# Side-chain replacements in a minibinder against a YkgJ family protein

The target is the YkgJ family cysteine cluster protein from a Nitrospinota bacterium.

Target sequence: MPGSKADSRKRSKPKKGKSNLRVWKTPEQRRLEREAPQVIPMYKTNRERHLDEIQRWMDENLPPPDTPEWEALCTGCGKCCYDKVWEGDRLLLLTSACPYLEVETNRCRVYPERFEIEPMCLPIGPEIIEMGGLPEDCPYVENFPGYRGPKVVDKSLDEM

Starting binder sequence: MDEKSREILEEFLELRLKMVDYGREQGFSKLQARIFLFRFAIKVPHLGKFAIKKVLKENNPEKAKEDFEKLLEKFQEFVDELKKQ

Predicted complex (target, then binder):
Amino acid sequence: MPGSKADSRKRSKPKKGKSNLRVWKTPEQRRLEREAPQVIPMYKTNRERHLDEIQRWMDENLPPPDTPEWEALCTGCGKCCYDKVWEGDRLLLLTSACPYLEVETNRCRVYPERFEIEPMCLPIGPEIIEMGGLPEDCPYVENFPGYRGPKVVDKSLDEM
Amino acid sequence: MDEKSREILEEFLELRLKMVDYGREQGFSKLQARIFLFRFAIKVPHLGKFAIKKVLKENNPEKAKEDFEKLLEKFQEFVDELKKQ
Repeated sequence: MPGSKADSRKRSKPKKGKSNLRVWKTPEQRRLEREAPQVIPMYKTNRERHLDEIQRWMDENLPPPDTPEWEALCTGCGKCCYDKVWEGDRLLLLTSACPYLEVETNRCRVYPERFEIEPMCLPIGPEIIEMGGLPEDCPYVENFPGYRGPKVVDKSLDEM
Repeated sequence: MDEKSREILEEFLELRLKMVDYGREQGFSKLQARIFLFRFAIKVPHLGKFAIKKVLKENNPEKAKEDFEKLLEKFQEFVDELKKQ
């Protein structure tokens, strides 16, 4: 008999609160939504579909977040700690950085507490990947098909 | 670092925490509210990056508080617009 199947890491159910923002759907309903032509009136925007595609790719290709295996992917390049500004349809990666980044070593002075201390420091997830906020050679995205990272520019935030 | 600079940095952190709190008050998760803060900051380079170096150079905590209150109002408008989607 094969052993225990699939990672049983419990996913939080959407709360059955008084909000109806998230409606539970049967597996068949989810499959039909995935297989429908994009113009089918499922009323999900192209952006929302792209975010779902990214989340699915992450679920299938990366370790679970908050595990040692997830943390081990980071090479410590420091690039994601540099300032970013939207220009046209692409982020720019600036020469100025988060105040907690030690630029000579590319180490964060507050790494264990970074998400507590700096509200702008986001965990890696579909939104950051969708915006192209990670360098193209970042292990978290380097194998994502069609991923495009920020454009490196020789400007600091002060110069914008 | 002098006392005025420390006060400005504390107010700047409080501003960002208030922004996250506003998102949560609107029914969003803490993570989603922080994503909204990030999206706001990348779209408003002169204000959304929180021009903290300029604010520190001016070294005026009262003016910094006024500017941060205006920035908070703009963030609230940004979040309100996202709720309509």

Every structure here, and every gain, loss or neutral effect, is computed rather than measured.

1. We begin with Arg39→Trp + Pro45→Leu. Binder Arg39 touches target Met131 and sits near the like charge of target Arg47, while Pro45 rests on target Val85. Predicted binding goes sharply downward. No reliable bound arrangement emerges, so contacts cannot tell us why. The starting design remains our baseline, the best so far.

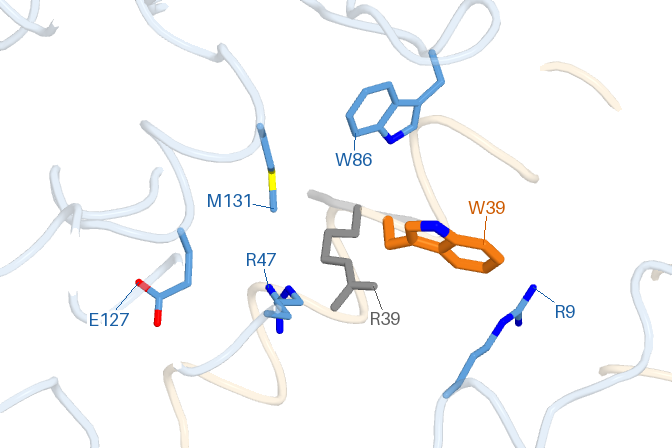
Arg39→Trp, with the old side chain gray, the new one orange, and target residues, including Arg47 and Met131, blue. In every panel, a dashed line is a polar contact in that particular model; some don't hold up in repeat predictions, and the text doesn't count them.

2. Next is Leu17→Phe + Phe38→Tyr + Arg39→Glu. Leu17 grazes target Pro119, Phe38 lies against target Leu122, Ile128 and Met131, and Arg39 faces target Arg47. This candidate gains predicted affinity and becomes the baseline. The binder shifts, Phe17 settles onto Pro119, Tyr38 keeps the same hydrophobic partners, and Glu39 forms a salt bridge with Arg47. Turning repulsion into attraction plausibly helps, though the three replacements share the credit.

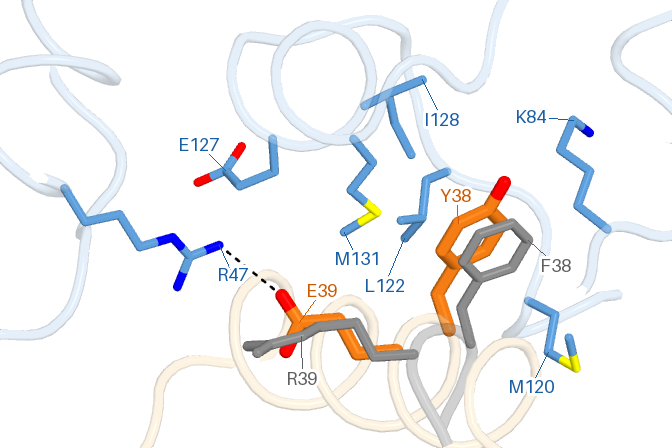
Phe38→Tyr + Arg39→Glu, with target Arg47, Leu122, Ile128 and Met131.

3. Now consider Tyr38→Ile + Glu39→Lys + Lys49→Leu. Tyr38 covers that hydrophobic patch, Glu39 pairs with target Arg47, and Lys49 touches target Met160. Taken together, these appear to disfavor binding strongly in the model, and the baseline stands. The binder has no dependable placement; losing the ring and restoring a positive charge beside Arg47 are both suspects.

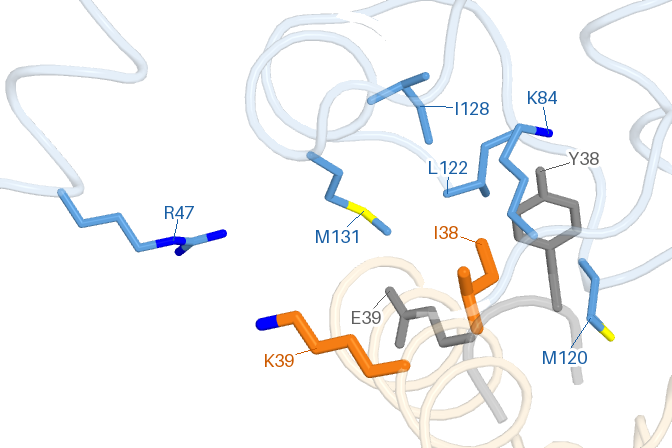
Tyr38→Ile + Glu39→Lys, with target Arg47, Leu122, Ile128 and Met131.

4. This candidate is Phe17→Ile + Gly27→Arg + Ile42→Tyr + Lys43→Ile. Phe17 rests on target Pro119, while Gly27 and Lys43 brush target Lys18 and Trp86, respectively. Ile42 nestles among target Lys84, Trp86 and Leu91, making a backbone-to-backbone hydrogen bond with Trp86. As modeled, the combination severely impairs binding and is dropped. No convincing complex forms, perhaps because tyrosine crowds that close backbone pairing.

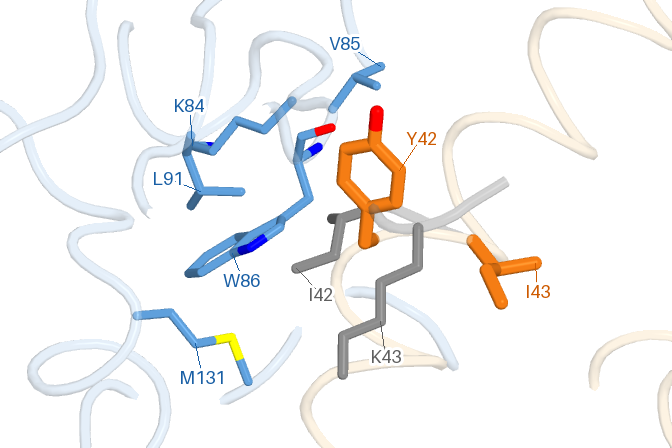
Ile42→Tyr + Lys43→Ile laid onto the baseline pose, with target Lys84, Trp86 and Leu91.

5. Take Phe17→Asp + Arg34→Lys + Ile35→His + Ile42→Phe. Arg34 hydrogen-bonds to the target backbone at Phe115, Pro119 and Cys121, and Ile35 touches target Leu122 and Glu127. Phe17 and Ile42 sit as just described. The binder's predicted hold is far weaker, so we keep the baseline. Without a trustworthy structure the cause stays open, although lysine cannot reproduce arginine's spread of hydrogen-bond donors.

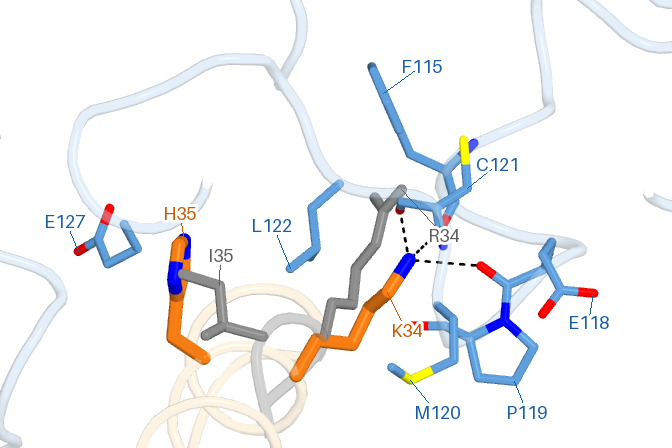
Arg34→Lys + Ile35→His, with target Phe115, Pro119, Cys121 and Leu122.

6. We turn to Arg16→Trp + Leu37→Ala + Tyr38→Lys. Arg16 forms a salt bridge with target Glu118 and, like Leu37, contacts target Pro119 and Met120. Tyr38 lies on the hydrophobic patch. Computed target engagement is greatly reduced relative to the baseline, which stays. No bound position is well supported. The likely costs are a lost charge pair, less nonpolar packing and a charge on a greasy surface.

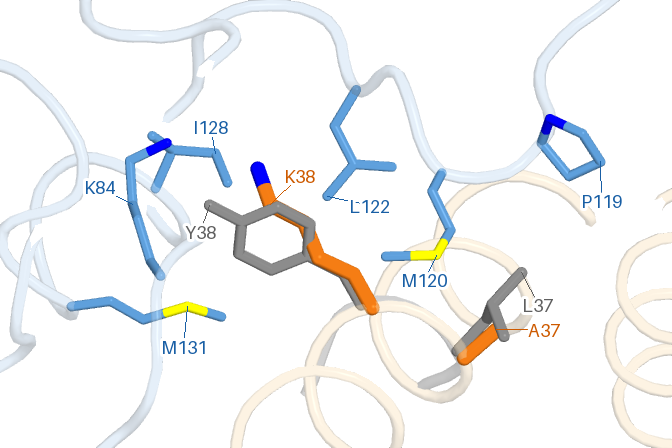
Leu37→Ala + Tyr38→Lys laid onto the baseline pose, with target Pro119, Met120, Leu122 and Ile128.

7. Here we have Phe17→Tyr + Arg34→Trp + Ile35→Val. All three original residues meet the target's stretch from Phe115 to Glu127, with Arg34 bonding to its backbone. The predicted direction for binding is steeply downward, and nothing carries forward. The docking is uncertain, but a bulky indole seems a poor substitute for arginine's flexible, polar reach.

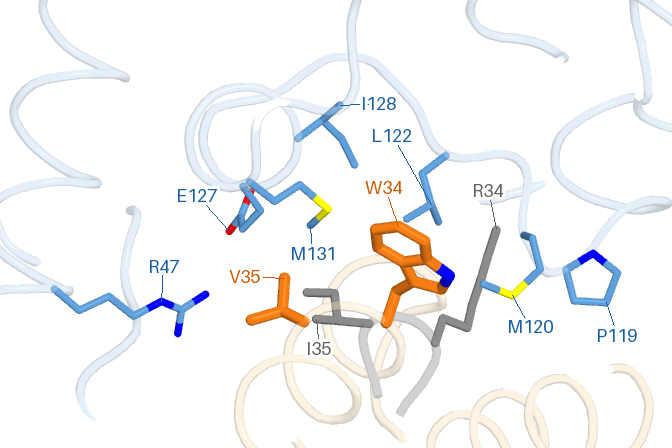
Arg34→Trp + Ile35→Val, with target Pro119, Leu122 and Glu127.

8. The next candidate is Leu31→Val + Gln32→Asp. Leu31 leans on target Pro123, and Gln32 just reaches target Arg22. This variant loses a great deal of predicted affinity and is set aside. It yields no credible complex. The shorter valine may miss Pro123, and both new residues suit a helix less well, but the original contacts hardly explain so large a loss.

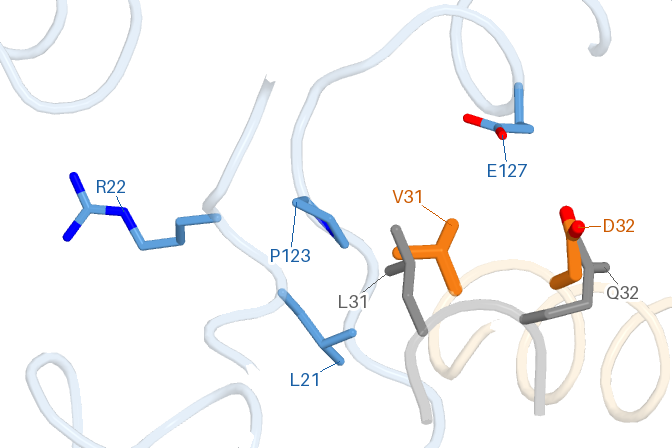
Leu31→Val + Gln32→Asp, with target Arg22 and Pro123.

9. Consider Leu13→Ala + Phe28→Trp + Lys43→Glu. Leu13 contacts target Pro119, Phe28 contacts target Leu21, and Lys43 skims target Trp86. As a set, these appear to disfavor binding heavily in the prediction, leaving the baseline in place. The model cannot settle on a pose. Lost packing at binder position 13 or extra bulk at 28 might contribute, as might the charge reversal.

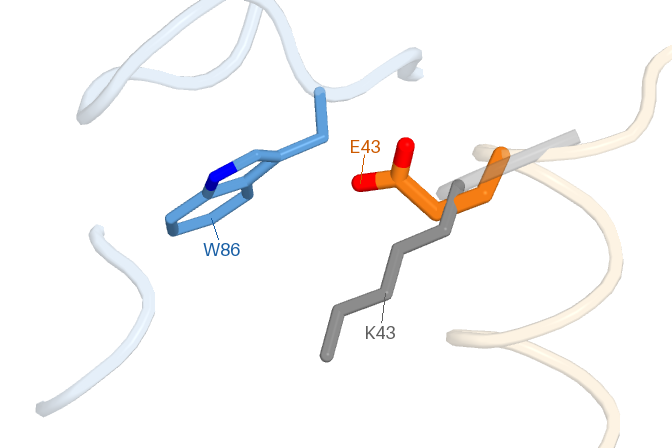
Lys43→Glu laid onto the baseline pose, with target Trp86.

10. Now comes Phe28→Lys + Ile42→Arg. Phe28 lies against target Leu21, and Ile42 against target Lys84, Trp86 and Leu91. The modeled pair appears to impair binding greatly, and we keep neither. There is no reliable structure to inspect, but both put charges at largely nonpolar contacts, and Arg42 could also be repelled by target Lys84.

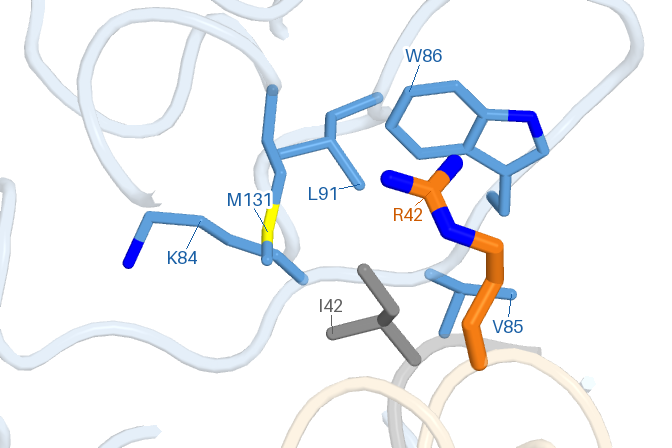
Ile42→Arg laid onto the baseline pose, with target Lys84, Trp86 and Leu91.

11. In Lys30→Glu + Phe78→Tyr, neither original residue has a steady contact with the target. The binder's predicted hold is stronger, and this becomes the baseline. Glu30 only grazes target Leu21, and Tyr78 has no lasting partner, but the pose shifts. Binder Phe17 and Asp21 reach target Arg11, the latter through a salt bridge, and binder Leu31 meets target Arg22. Meanwhile binder Arg34 loses its hydrogen bonds to target Pro119 and Cys121, and Ile35 leaves target Leu122. The benefit seems indirect, perhaps a better charge match with the target's basic N-terminal region.

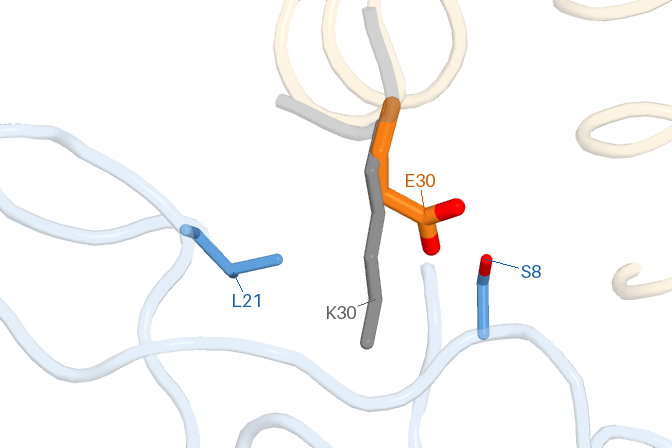
Lys30→Glu, with target Ser8 and Leu21.

12. Next we take Arg16→Lys + Ala41→Lys + Phe50→Ser. Arg16 pairs with target Glu118, Ala41 touches target Met120, and Phe50 brushes target Leu157. Predicted engagement is reduced relative to the baseline, so the candidate is dropped. Lys16 keeps arginine's contacts, Lys41 adds a salt bridge to target Asp83, and Ser50 has no steady partner. Binder Lys53 also bridges to target Asp158, but binder Leu31, Arg34 and Ala51 lose packing contacts. The new charge pairs apparently fail to repay what is disturbed.

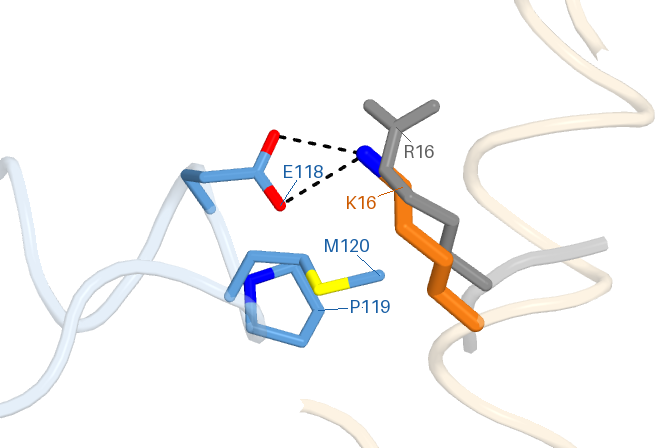
Arg16→Lys, with target Glu118, Pro119 and Met120.

13. This candidate is Leu13→Arg + Arg16→Lys + Ile42→Val + Lys53→Val. On the target, Leu13 touches Pro119, Arg16 pairs with Glu118, Ile42 lies along the Trp86 strand, and Lys53 touches Asp158. Predicted binding moves upward, and all four enter the baseline. Arg13 hydrogen-bonds to the backbone of target Ile117, and Lys16 preserves the salt bridge. Val42 packs less widely but keeps target Leu91 and the Trp86 backbone bond, while Val53 contacts target Leu157 and Asp158. Since Lys16 also appears in the previous candidate, the other replacements probably account for the different outcomes.

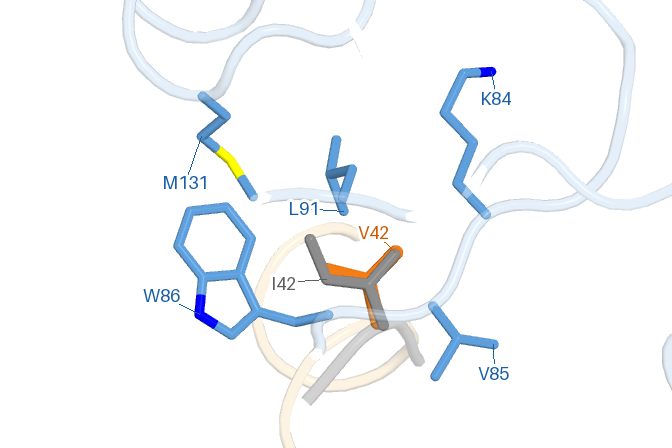
Ile42→Val, with target Lys84, Val85, Trp86 and Leu91.

14. We move to Glu10→Asp + Arg34→Leu. Glu10 has no steady target partner, whereas Arg34 now touches target Leu21 and bonds to the backbone of target Phe115. The variant loses much of its predicted affinity and is discarded. Its placement is unresolved. Leucine's side chain cannot make that hydrogen bond, which makes it the likelier cause, though Asp10 could also weaken its helix.

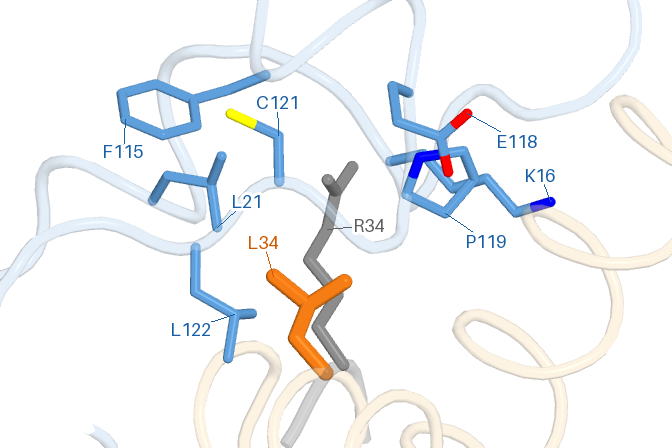
Arg34→Leu laid onto the baseline pose, with target Leu21, Phe115 and Pro119.

15. Now take Lys18→Arg + Glu30→Asn + Arg34→Gln + Ile52→Asp. Lys18 has no regular contact, Glu30 and Ile52 skim target Leu21 and Leu157, respectively, and Arg34 bonds to target Phe115. Together they appear to disfavor binding in the model, and the baseline holds. In a shifted pose, Gln34 bonds to the backbone of target Pro119 and touches target Leu122, while binder Lys57 pairs with target Asp158. The other new residues make little or no contact. Glutamine may partly stand in for arginine, which would fit a milder loss than with leucine.

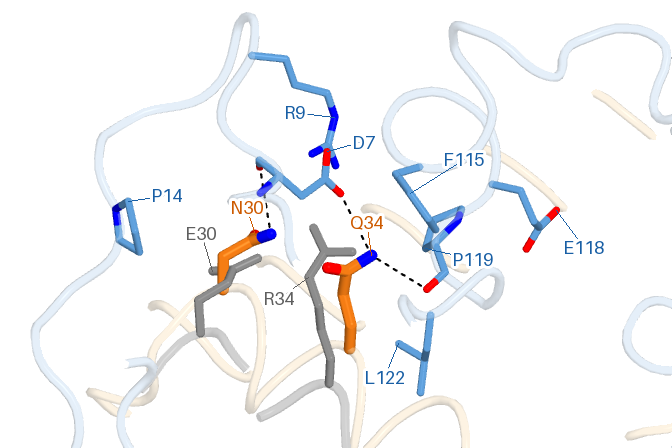
Glu30→Asn + Arg34→Gln, with target Phe115, Pro119 and Leu122.

16. Here is Lys16→Tyr + Arg24→His + Glu25→Asp + Tyr38→Trp. Lys16 pairs with target Glu118, Tyr38 covers the hydrophobic patch, and the other two lack steady contacts. The modeled combination appears to impair binding and is not kept. The binder shifts: Trp38 additionally reaches target Leu91 and Met120, and His24 meets target Pro14. However, Tyr16 cannot form the salt bridge, and binder Val53 leaves target Asp158. Those losses may outweigh the broader packing.

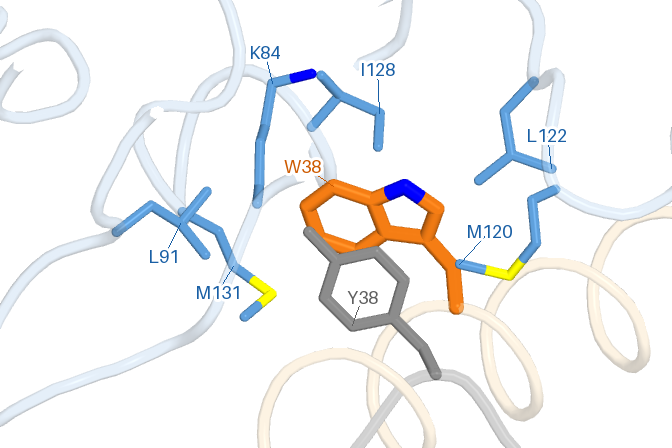
Tyr38→Trp, with target Leu91, Met120, Leu122, Ile128 and Met131.

17. Consider Val44→Ala + Lys57→Arg + Leu71→Phe. Lys57 lightly touches target Asp158, and the others have no consistent target contact. The binder's predicted hold is about unchanged, so the baseline stays. Arg57 hydrogen-bonds to the backbone of Asp158, but that bond near the target's chain end may be worth little, or be offset by the other replacements.

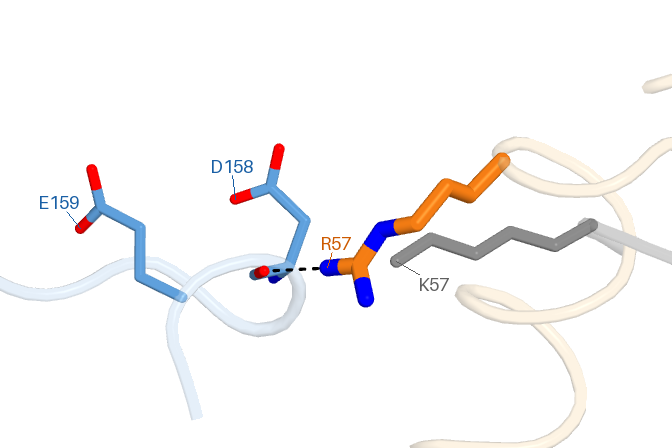
Lys57→Arg, with target Asp158 and Glu159.

The best design overall is candidate 13, which also carries the replacements from candidates 2 and 11 and is predicted to bind far better than the start.

Final binder sequence: MDEKSREILEEFRELKFKMVDYGREQGFSELQARIFLYEFAVKVPHLGKFAIVKVLKENNPEKAKEDFEKLLEKFQEYVDELKKQ

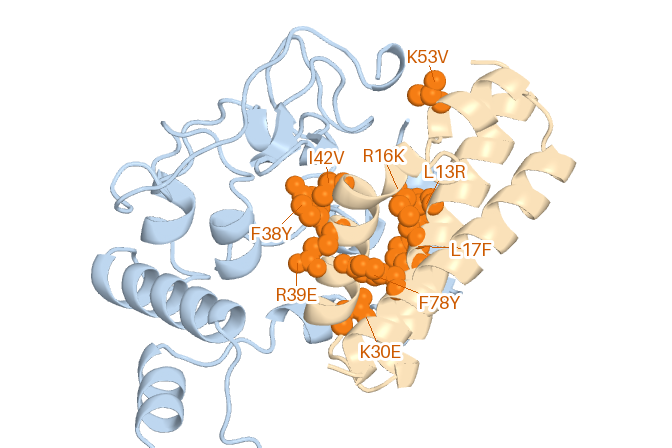
The whole final complex, with the target pale blue, the binder pale orange, and side chains that differ from the start as orange spheres.

So what does this target want? Because replacements always come in groups, each preference is an inference. The predictions favor an interface centered on the binder's second helix. That means arginine at 34 for the target backbone at Phe115, a tyrosine-sized ring at 38 for target Leu122, Ile128 and Met131, and an acid at 39 for target Arg47. Position 42 suits valine or isoleucine, with its backbone paired to target Trp86. Binder Leu31, Ile35, Leu37 and Ala41 supply the surrounding packing.

On the binder's first helix, the predictions favor a hydrogen-bond donor at 13 for target Ile117, a positive charge at 16 for target Glu118, and phenylalanine at 17 against target Pro119. Binder Asp21 meets the target's basic N-terminal region, at Lys13 in the final model. Farther along, Glu30 may complement that same region, and Val53 rests on target Leu157 and Asp158.

The predictions argue against replacing binder Arg34, putting a positive charge at 39, removing the ring at 38, or placing an aromatic residue or arginine at 42. They also favor preserving these central contacts over adding salt bridges or bulk elsewhere.